Design review of a nanobody against IscX

The target was the Fe-S cluster assembly protein IscX from Chloroflexota.

Target sequence: MLDWESSHALARALMVVHPDADLDSLGLEQLNAWILELPGFADDPNLVNDGILTDVLRDWYEEVTLDGAN

Starting nanobody, numbered sequentially rather than by an antibody scheme: EVQLVESGGGLVQAGGSLRLSCVASGITVSTSFLAWYRQPPGNERDWVATIVRKNTYYADSVKGRFTVSRDNAKNTLYLQMNSLEPEDTATYYCWDGFNEIWGQGTLVTVSS

Structure prediction before any mutation:
Amino acid sequence: MLDWESSHALARALMVVHPDADLDSLGLEQLNAWILELPGFADDPNLVNDGILTDVLRDWYEEVTLDGAN
Amino acid sequence: EVQLVESGGGLVQAGGSLRLSCVASGITVSTSFLAWYRQPPGNERDWVATIVRKNTYYADSVKGRFTVSRDNAKNTLYLQMNSLEPEDTATYYCWDGFNEIWGQGTLVTVSS
């Protein structure tokens, strides 16, 4: 289940859909748009805020950093 | 043990500038997900800015006025605050997102 409260699941889904994304050039507006386009995303688009987006961003960076360390 | 220690807060007139420091131990700032938050009196803690790898992000309310940066040699995160307004009055916290560790906070008061 993908909703605004599932930041880790959102990050993993974004990694699958955008495997070559350059996080160092990613803006929060683009991140929001990509989340709304995810298959299985089921939440109100108007409930997003910067805190939610930065939580997803943190989880995505963490996944990439751990993968890169391996 | 991860520890974050903020400093540099104080009283400043509107239109003034202030630089906050956050000295880190137990992590390497160059490879960390680091952020500044602030908690205005009587309100919830609000996100201010993030620095991770080569990228920075800012809340709309501070864009163009605040700059987040780091000094890898000193393992220190900075927040340069320019054109300060009374609405910027808050306790400022640095945050390590990967370990979910907060600093103790440093109070910034902007007078008119």
């Amino acid at each position: 289940m993908l909703d605004w409260e599932s930041s880790h699941a959102l990050a993993r889904a974004l990694m699958v859909v955008h495997p070559d994304a350059d996080l160092d050039s990613l803006g929060l507006e683009q991140l929001n748009a990509w989340i709304l386009e995810l298959p299985g995303f089921a939440d109100d688009p108007n409930l997003v805020n910067d805190g939610i987006l930065t939580d997803v961003l943190r989880d995505w960076y963490e996944e990439v950093t751990l993968d890169g360390a391996n | 043990e991860v520890q974050l220690v903020e400093s540099g807060g104080g009283l400043v007139q509107a239109g003034g500038s202030l630089r906050l420091s956050c000295v880190a131990s137990g992590i390497t700032v160059s490879t960390s997900f680091l952020a500044w938050y602030r908690q205005p009196p009587g309100n919830e803690r609000d996100w201010v800015a993030t620095i991770v790898r080569k990228n920075t992000y800012y809340a709309d309310s501070v864009k163009g006025r605040f700059t987040v940066s780091r000094d890898n040699a000193k393992n220190t995160l900075y927040l340069q605050m320019n054109s300060l307004e009374p609405e910027d009055t808050a306790t400022y916290y640095c945050w390590d997102g990967f370990n979910e560790i907060w600093g103790q906070g440093t109070l910034v008061t902007v007078s008119s």

All structures and outcomes described here were computed from models of the binding interface, and none was measured.

Round 1 changed F to K at position 33, in the binder's CDR1. Our calculations indicated that this strongly disfavored complex formation. F33 had rested against target L57, R58 and Y61, whereas the lysine variant could not be placed reliably on the target. Losing a broad hydrophobic ring and bringing a positive charge near target R58 were both plausible causes. The starting design remained the current lead.

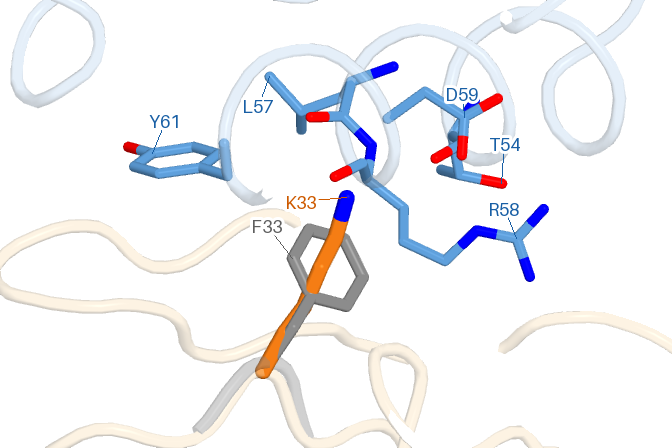
F to K at position 33, laid onto the earlier design's pose near target L57, R58 and Y61, with the old side chain gray, the new one orange and target residues blue. In every panel, a dashed line is a polar contact in that particular model; the discussion ignores those that don't recur across predictions.

Round 2 changed R to F at position 53 and K to Y at position 54, both in CDR2. In predicted binding, the advantage went to the current lead by a wide margin. R53 had lain against target D24 and Y61 and formed a salt bridge with D24, which K54 only grazed. The variant had no dependable binding geometry. Removing positive charge beside an aspartate, and the salt bridge with it, was a likely cost, although neither mutation was tested alone.

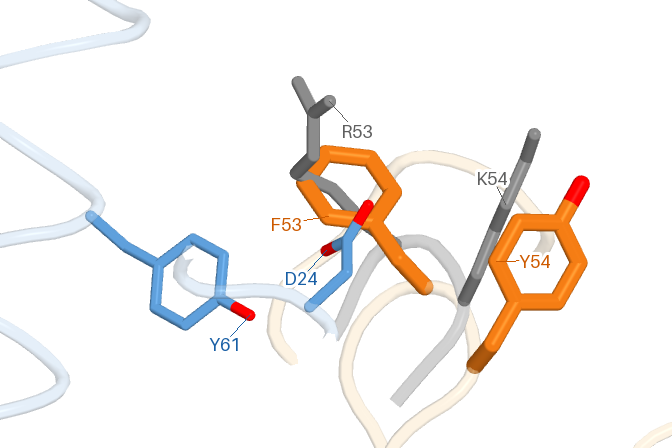
R to F at position 53 and K to Y at position 54, with target D24 and Y61.

Round 3 combined V to I at position 29, in CDR1, with K to R at position 54. Within the binder, these changes left predicted affinity about the same, and they were not kept. Neither side chain at position 29 had a lasting contact with the target, and R54 lost the lysine's faint touch on target D24. Conservative changes at these peripheral positions appeared to be tolerated.

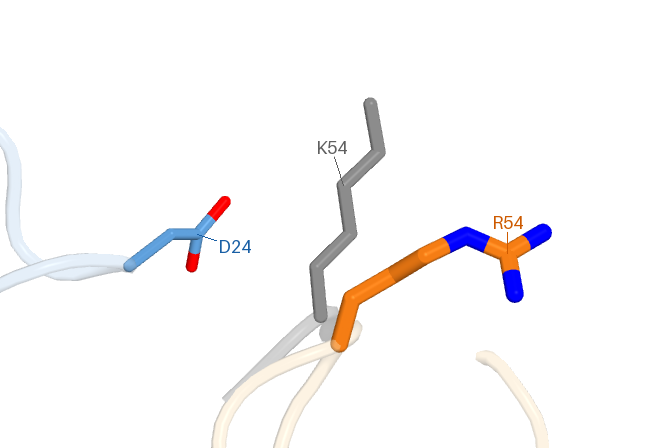
K to R at position 54, with target D24.

Round 4 paired F to D at position 33 with F to Y at position 98, in CDR3. The predicted consequence was greatly weakened binding. F33 and F98 had together covered target L57, R58, Y61 and E62, along a helix, and no trustworthy complex emerged for the variant. A small, charged aspartate seemed a poor substitute for the ring at position 33, but the added hydroxyl at position 98 could also have contributed.

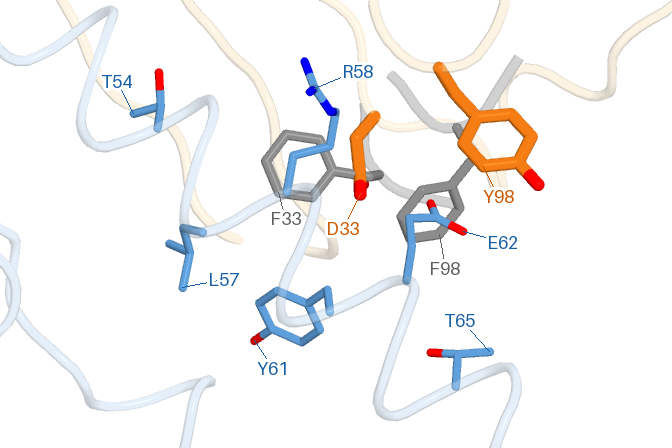
F to D at position 33 and F to Y at position 98, with target L57, R58, Y61 and E62.

Round 5 changed A to K at position 59, in CDR2. This variant was predicted to be a stronger binder and became the current lead. Like the alanine before it, K59 only brushed target D50, while elsewhere binder F33 gained a contact with target T54. A lysine near an aspartate may have offered some electrostatic attraction, but no salt bridge appeared, so the contacts explained the gain only in part.

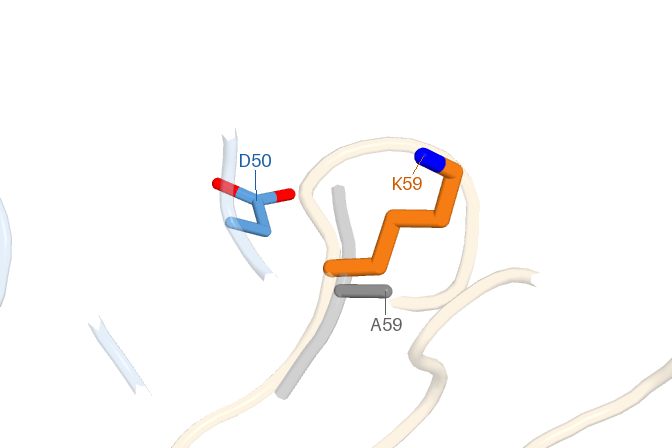
A to K at position 59, with target D50.

Round 6 concerned V to I at position 29 together with F to R at position 98, and modelled binding worsened sharply. V29 had made no regular contact, but F98 had sat against target R58, Y61 and E62. The variant found no convincing position on the target. Since I29 had been tolerated in round 3, suspicion fell on the loss of the ring at position 98.

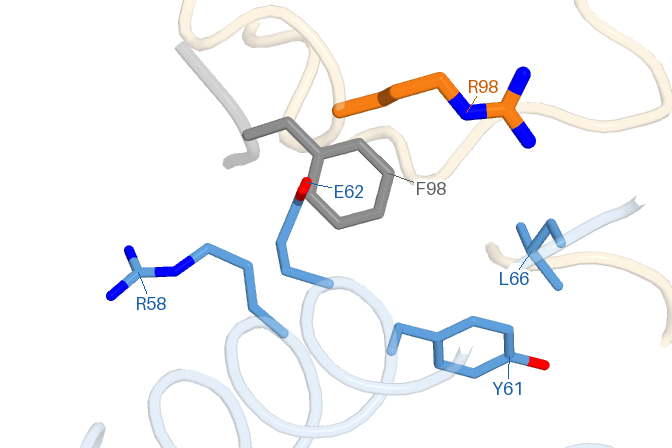
F to R at position 98, with target R58, Y61, E62 and L66.

Round 7 changed N to Y at position 55, in CDR2. The calculations indicated that this heavily disfavored complex formation. In the current lead, N55 had nestled against target D24 and hydrogen-bonded to its backbone. The tyrosine variant's placement was too uncertain to show new contacts. A short amide can reach backbone groups in a tight space, and the much larger ring probably could not fit the same way.

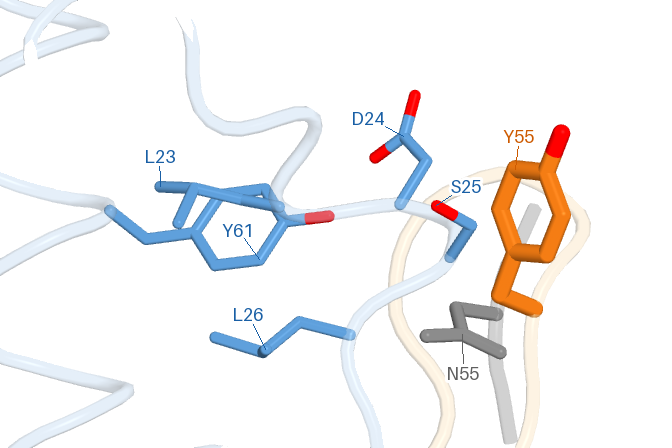
N to Y at position 55, with target L23, D24, S25, L26 and Y61.

Round 8 tested F to R at position 98 alone. Against this variant, the current lead held a large advantage in predicted binding. The phenylalanine's contacts with target R58, Y61 and E62 gave way to an ill-defined complex, so this mutation was enough to account for round 6. Arginine might have complemented target E62, but it presumably packed less well than the ring and placed a like charge beside target R58.

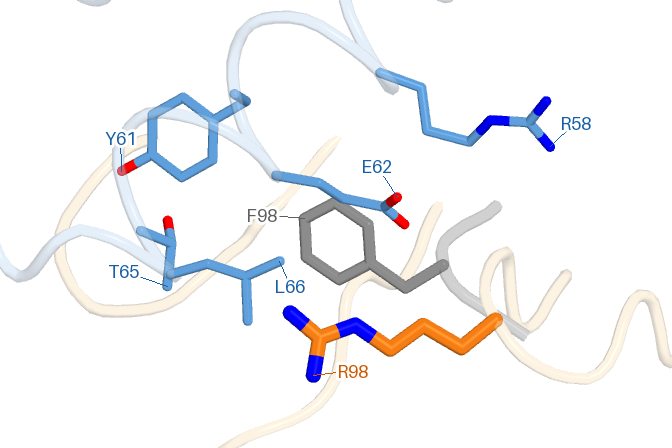
F to R at position 98, with target R58, Y61, E62, T65 and L66.

Round 9 changed T to D at position 28, in CDR1. The change decreased the binder's predicted affinity and was set aside. Neither threonine nor aspartate stayed in contact with the target, so the contacts did not explain the loss.

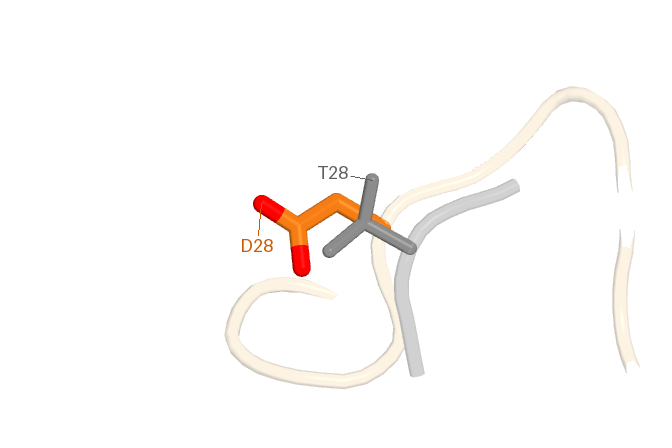
T to D at position 28, with no target residue close enough to be drawn.

Round 10 combined T to I at position 31, in CDR1, with F to R at position 98. The computed result was much weaker binding. T31 had no persistent partner on the target, and the variant could not be positioned with any certainty. Taking F98 off the target helix had been similarly damaging by itself, and the isoleucine brought no evident rescue.

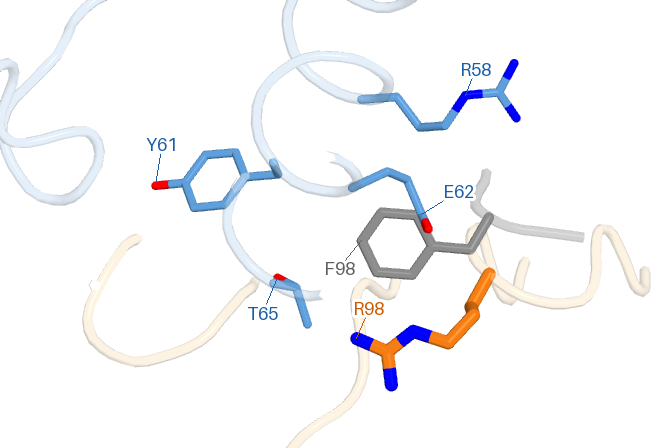
F to R at position 98, with target R58, Y61, E62 and T65.

Round 11 changed Y to H at position 57, in CDR2. The variant was modelled as a stronger binder and became the current lead, carrying K59 and H57. Binder Y57 had hydrogen-bonded to the backbone of target L23 and L26 and leaned on target G27, L28 and L57. Histidine kept the bond to L26 and the contacts with G27 and L28, but gave up the rest.

Nearby, binder N55 lost its hydrogen bond to the backbone of target D24, and in the new lead it bonded to the backbone of target L23 and L26. A smaller residue at position 57 may have let CDR2 settle more comfortably against this target loop, though the lost contacts alone would not have suggested a gain.

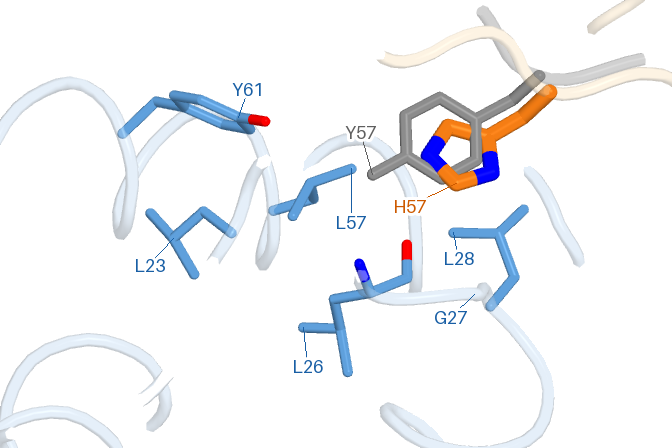
Y to H at position 57, with target L23, L26, G27, L28 and L57.

Round 12 brought together T to R at position 31 and F to R at position 98, and predicted binding became far worse. R31 reached target D67, where threonine had made no regular contact. R98 lay against target E62 and formed a salt bridge with it, but lost the phenylalanine's contacts with target R58 and Y61. New contacts with acidic residues apparently did not repay the loss of aromatic packing.

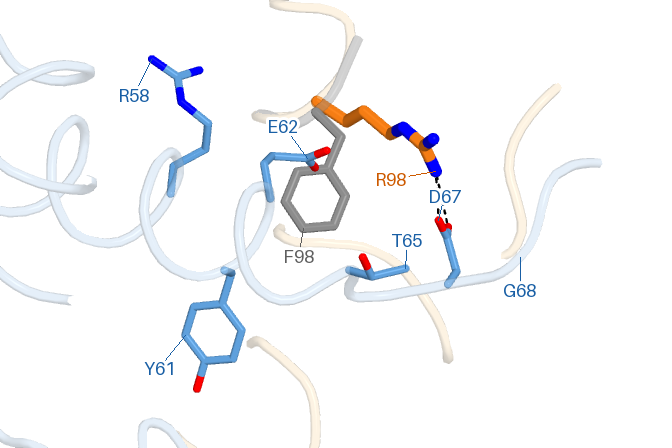
F to R at position 98, with target R58, Y61, E62 and D67.

Round 13 applied F to R at position 98 by itself, now on the lead containing H57. Our calculations again indicated that it strongly disfavored complex formation. No reliable arrangement replaced the fit of F98 against target R58, Y61 and E62. The change in CDR2 had evidently not eased the dependence on this CDR3 residue.

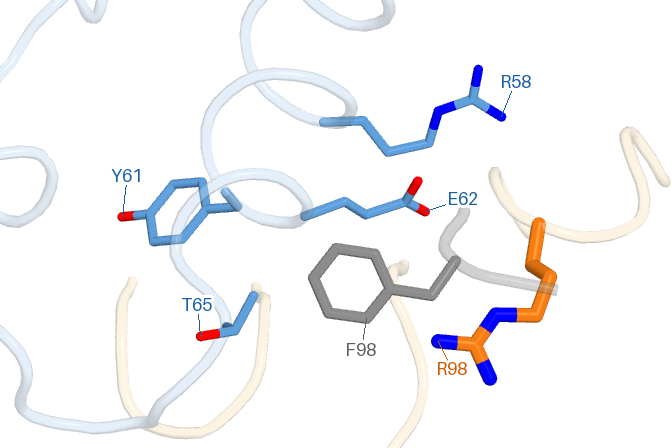
F to R at position 98, shown beside target R58, Y61, E62 and T65.

Round 14 paired T to D at position 28 with F to R at position 98. The comparison of predicted binding went heavily in favor of the current lead. Position 28 remained out of steady contact, and R98 only skimmed target E62 and T65 instead of covering R58, Y61 and E62. This fit the view that a flexible, charged side chain could not do the ring's job.

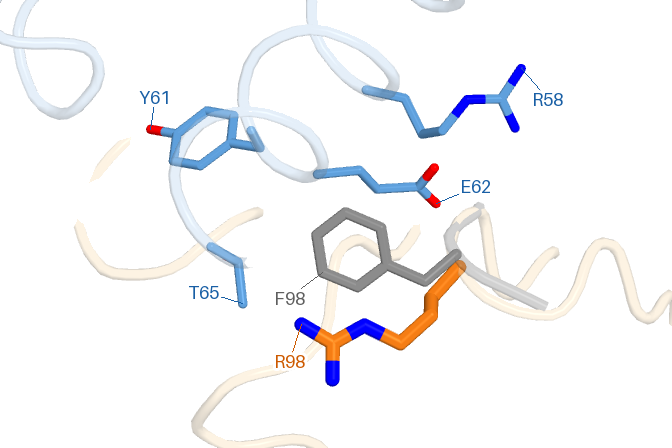
F to R at position 98, among target R58, Y61, E62 and T65.

Round 15 tested T to D at position 28 alone on the lead containing H57. The change did not appreciably alter predicted affinity, and the current lead stayed as it was. Once more, neither residue engaged the target. The same mutation had been harmful in round 9, and the contacts gave no reason for the difference.

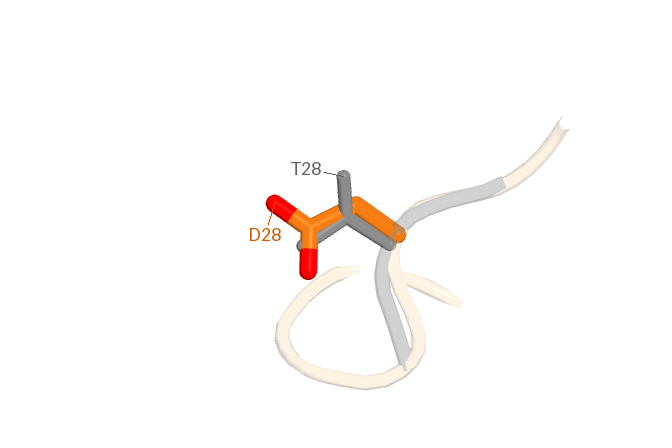
T to D at position 28, with no target residue near enough to show.

Round 16 changed N to R at position 55 and E to A at position 100, in CDR3. The expected consequence was severely weakened binding. N55 had touched target D24 and hydrogen-bonded to the backbone of L23 and L26, while E100 lay at the fringe of target R58. The variant yielded no credible binding mode. As in round 7, a larger residue at position 55 may have spoiled the fit to the backbone, but losing a negative charge near R58 could also have mattered.

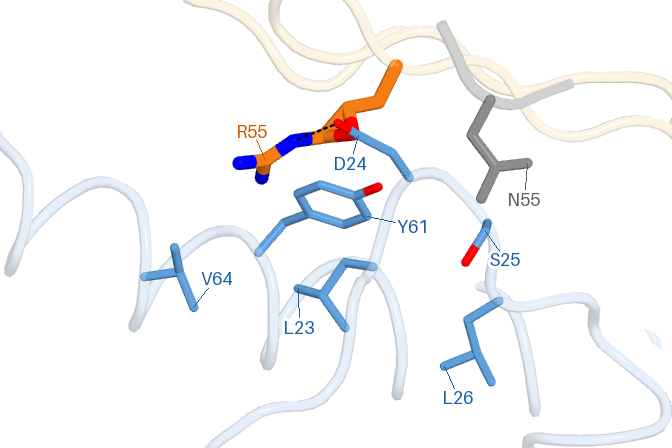
N to R at position 55, with target L23, D24, S25, L26 and Y61.

Round 17 combined T to D at position 28 with H to L at position 57. As a variant of the current lead, it was predicted to be a stronger binder, and both mutations were kept. D28 still had no lasting target contact. Binder L57 stayed against target L28 but gave up the histidine's contact with G27 and its hydrogen bond to the L26 backbone. Elsewhere, binder W95 gained a contact with target T54, and binder W47 lost a hydrogen bond to that residue.

Because D28 alone had been neutral on the same lead, the leucine was the likelier source of the gain, though it was never tested without D28. A compact hydrophobic side chain may have suited target L28 better than a polar ring did.

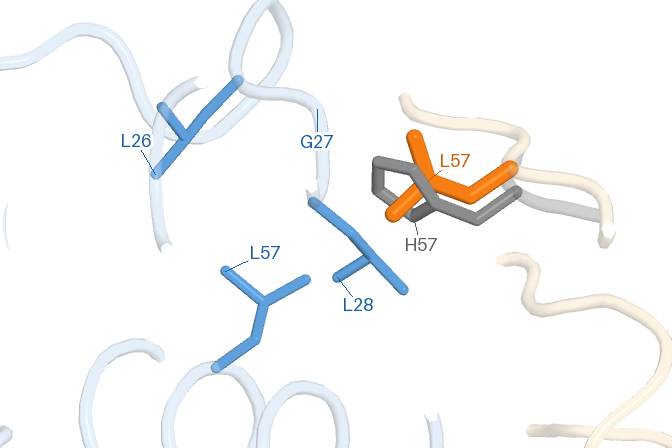
H to L at position 57, with target L26, G27, L28 and L57.

The best design overall came from round 17 and was predicted to bind far better than the start. It carried T to D at position 28, Y to L at position 57 and A to K at position 59, and its interface was modelled with confidence.

Final sequence: EVQLVESGGGLVQAGGSLRLSCVASGIDVSTSFLAWYRQPPGNERDWVATIVRKNTLYKDSVKGRFTVSRDNAKNTLYLQMNSLEPEDTATYYCWDGFNEIWGQGTLVTVSS

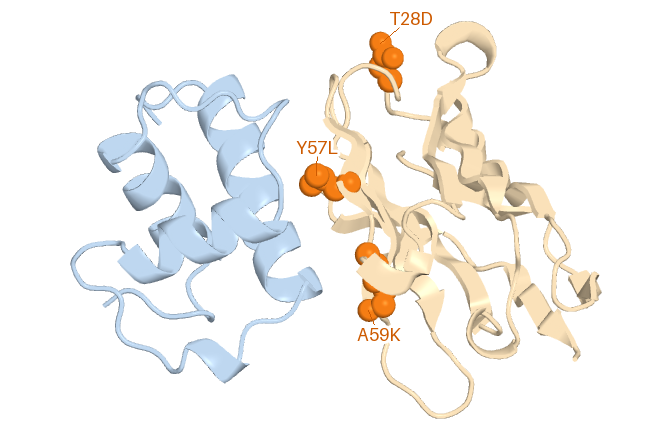
The whole final complex, with the target pale blue, the binder pale orange and the side chains that differ from the start as orange spheres.

Taken together, the predictions favored a binder that covered the target's helical face with aromatic side chains. In the final design, binder F33 lay against target T54, L57, R58 and Y61, and binder F98 against target R58, Y61 and E62. Around them, framework W47 met target L28, D50 and T54, binder W95 met target T54 and R58, binder V52 touched target Y61, and the backbone of binder G97 hydrogen-bonded to target R58. Those supporting positions were never varied, so their importance was inferred from contacts alone.

Along the target loop from L23 to G27, the favored designs kept a positive R53 paired with target D24 and a small, polar N55 bonded to the backbone. At binder position 57, against neighboring target L28, the predictions preferred histidine to tyrosine and apparently leucine to both, even at the cost of hydrogen bonds. They also preferred lysine to alanine at position 59, near target D50. Binder positions 28, 29 and 31 showed no benefit of their own.

The predictions argued most clearly against replacing F33 or F98 with a charged residue, even where a salt bridge could form. They also weighed against a bulky side chain at position 55, and against exchanging the basic pair at positions 53 and 54 for aromatic residues.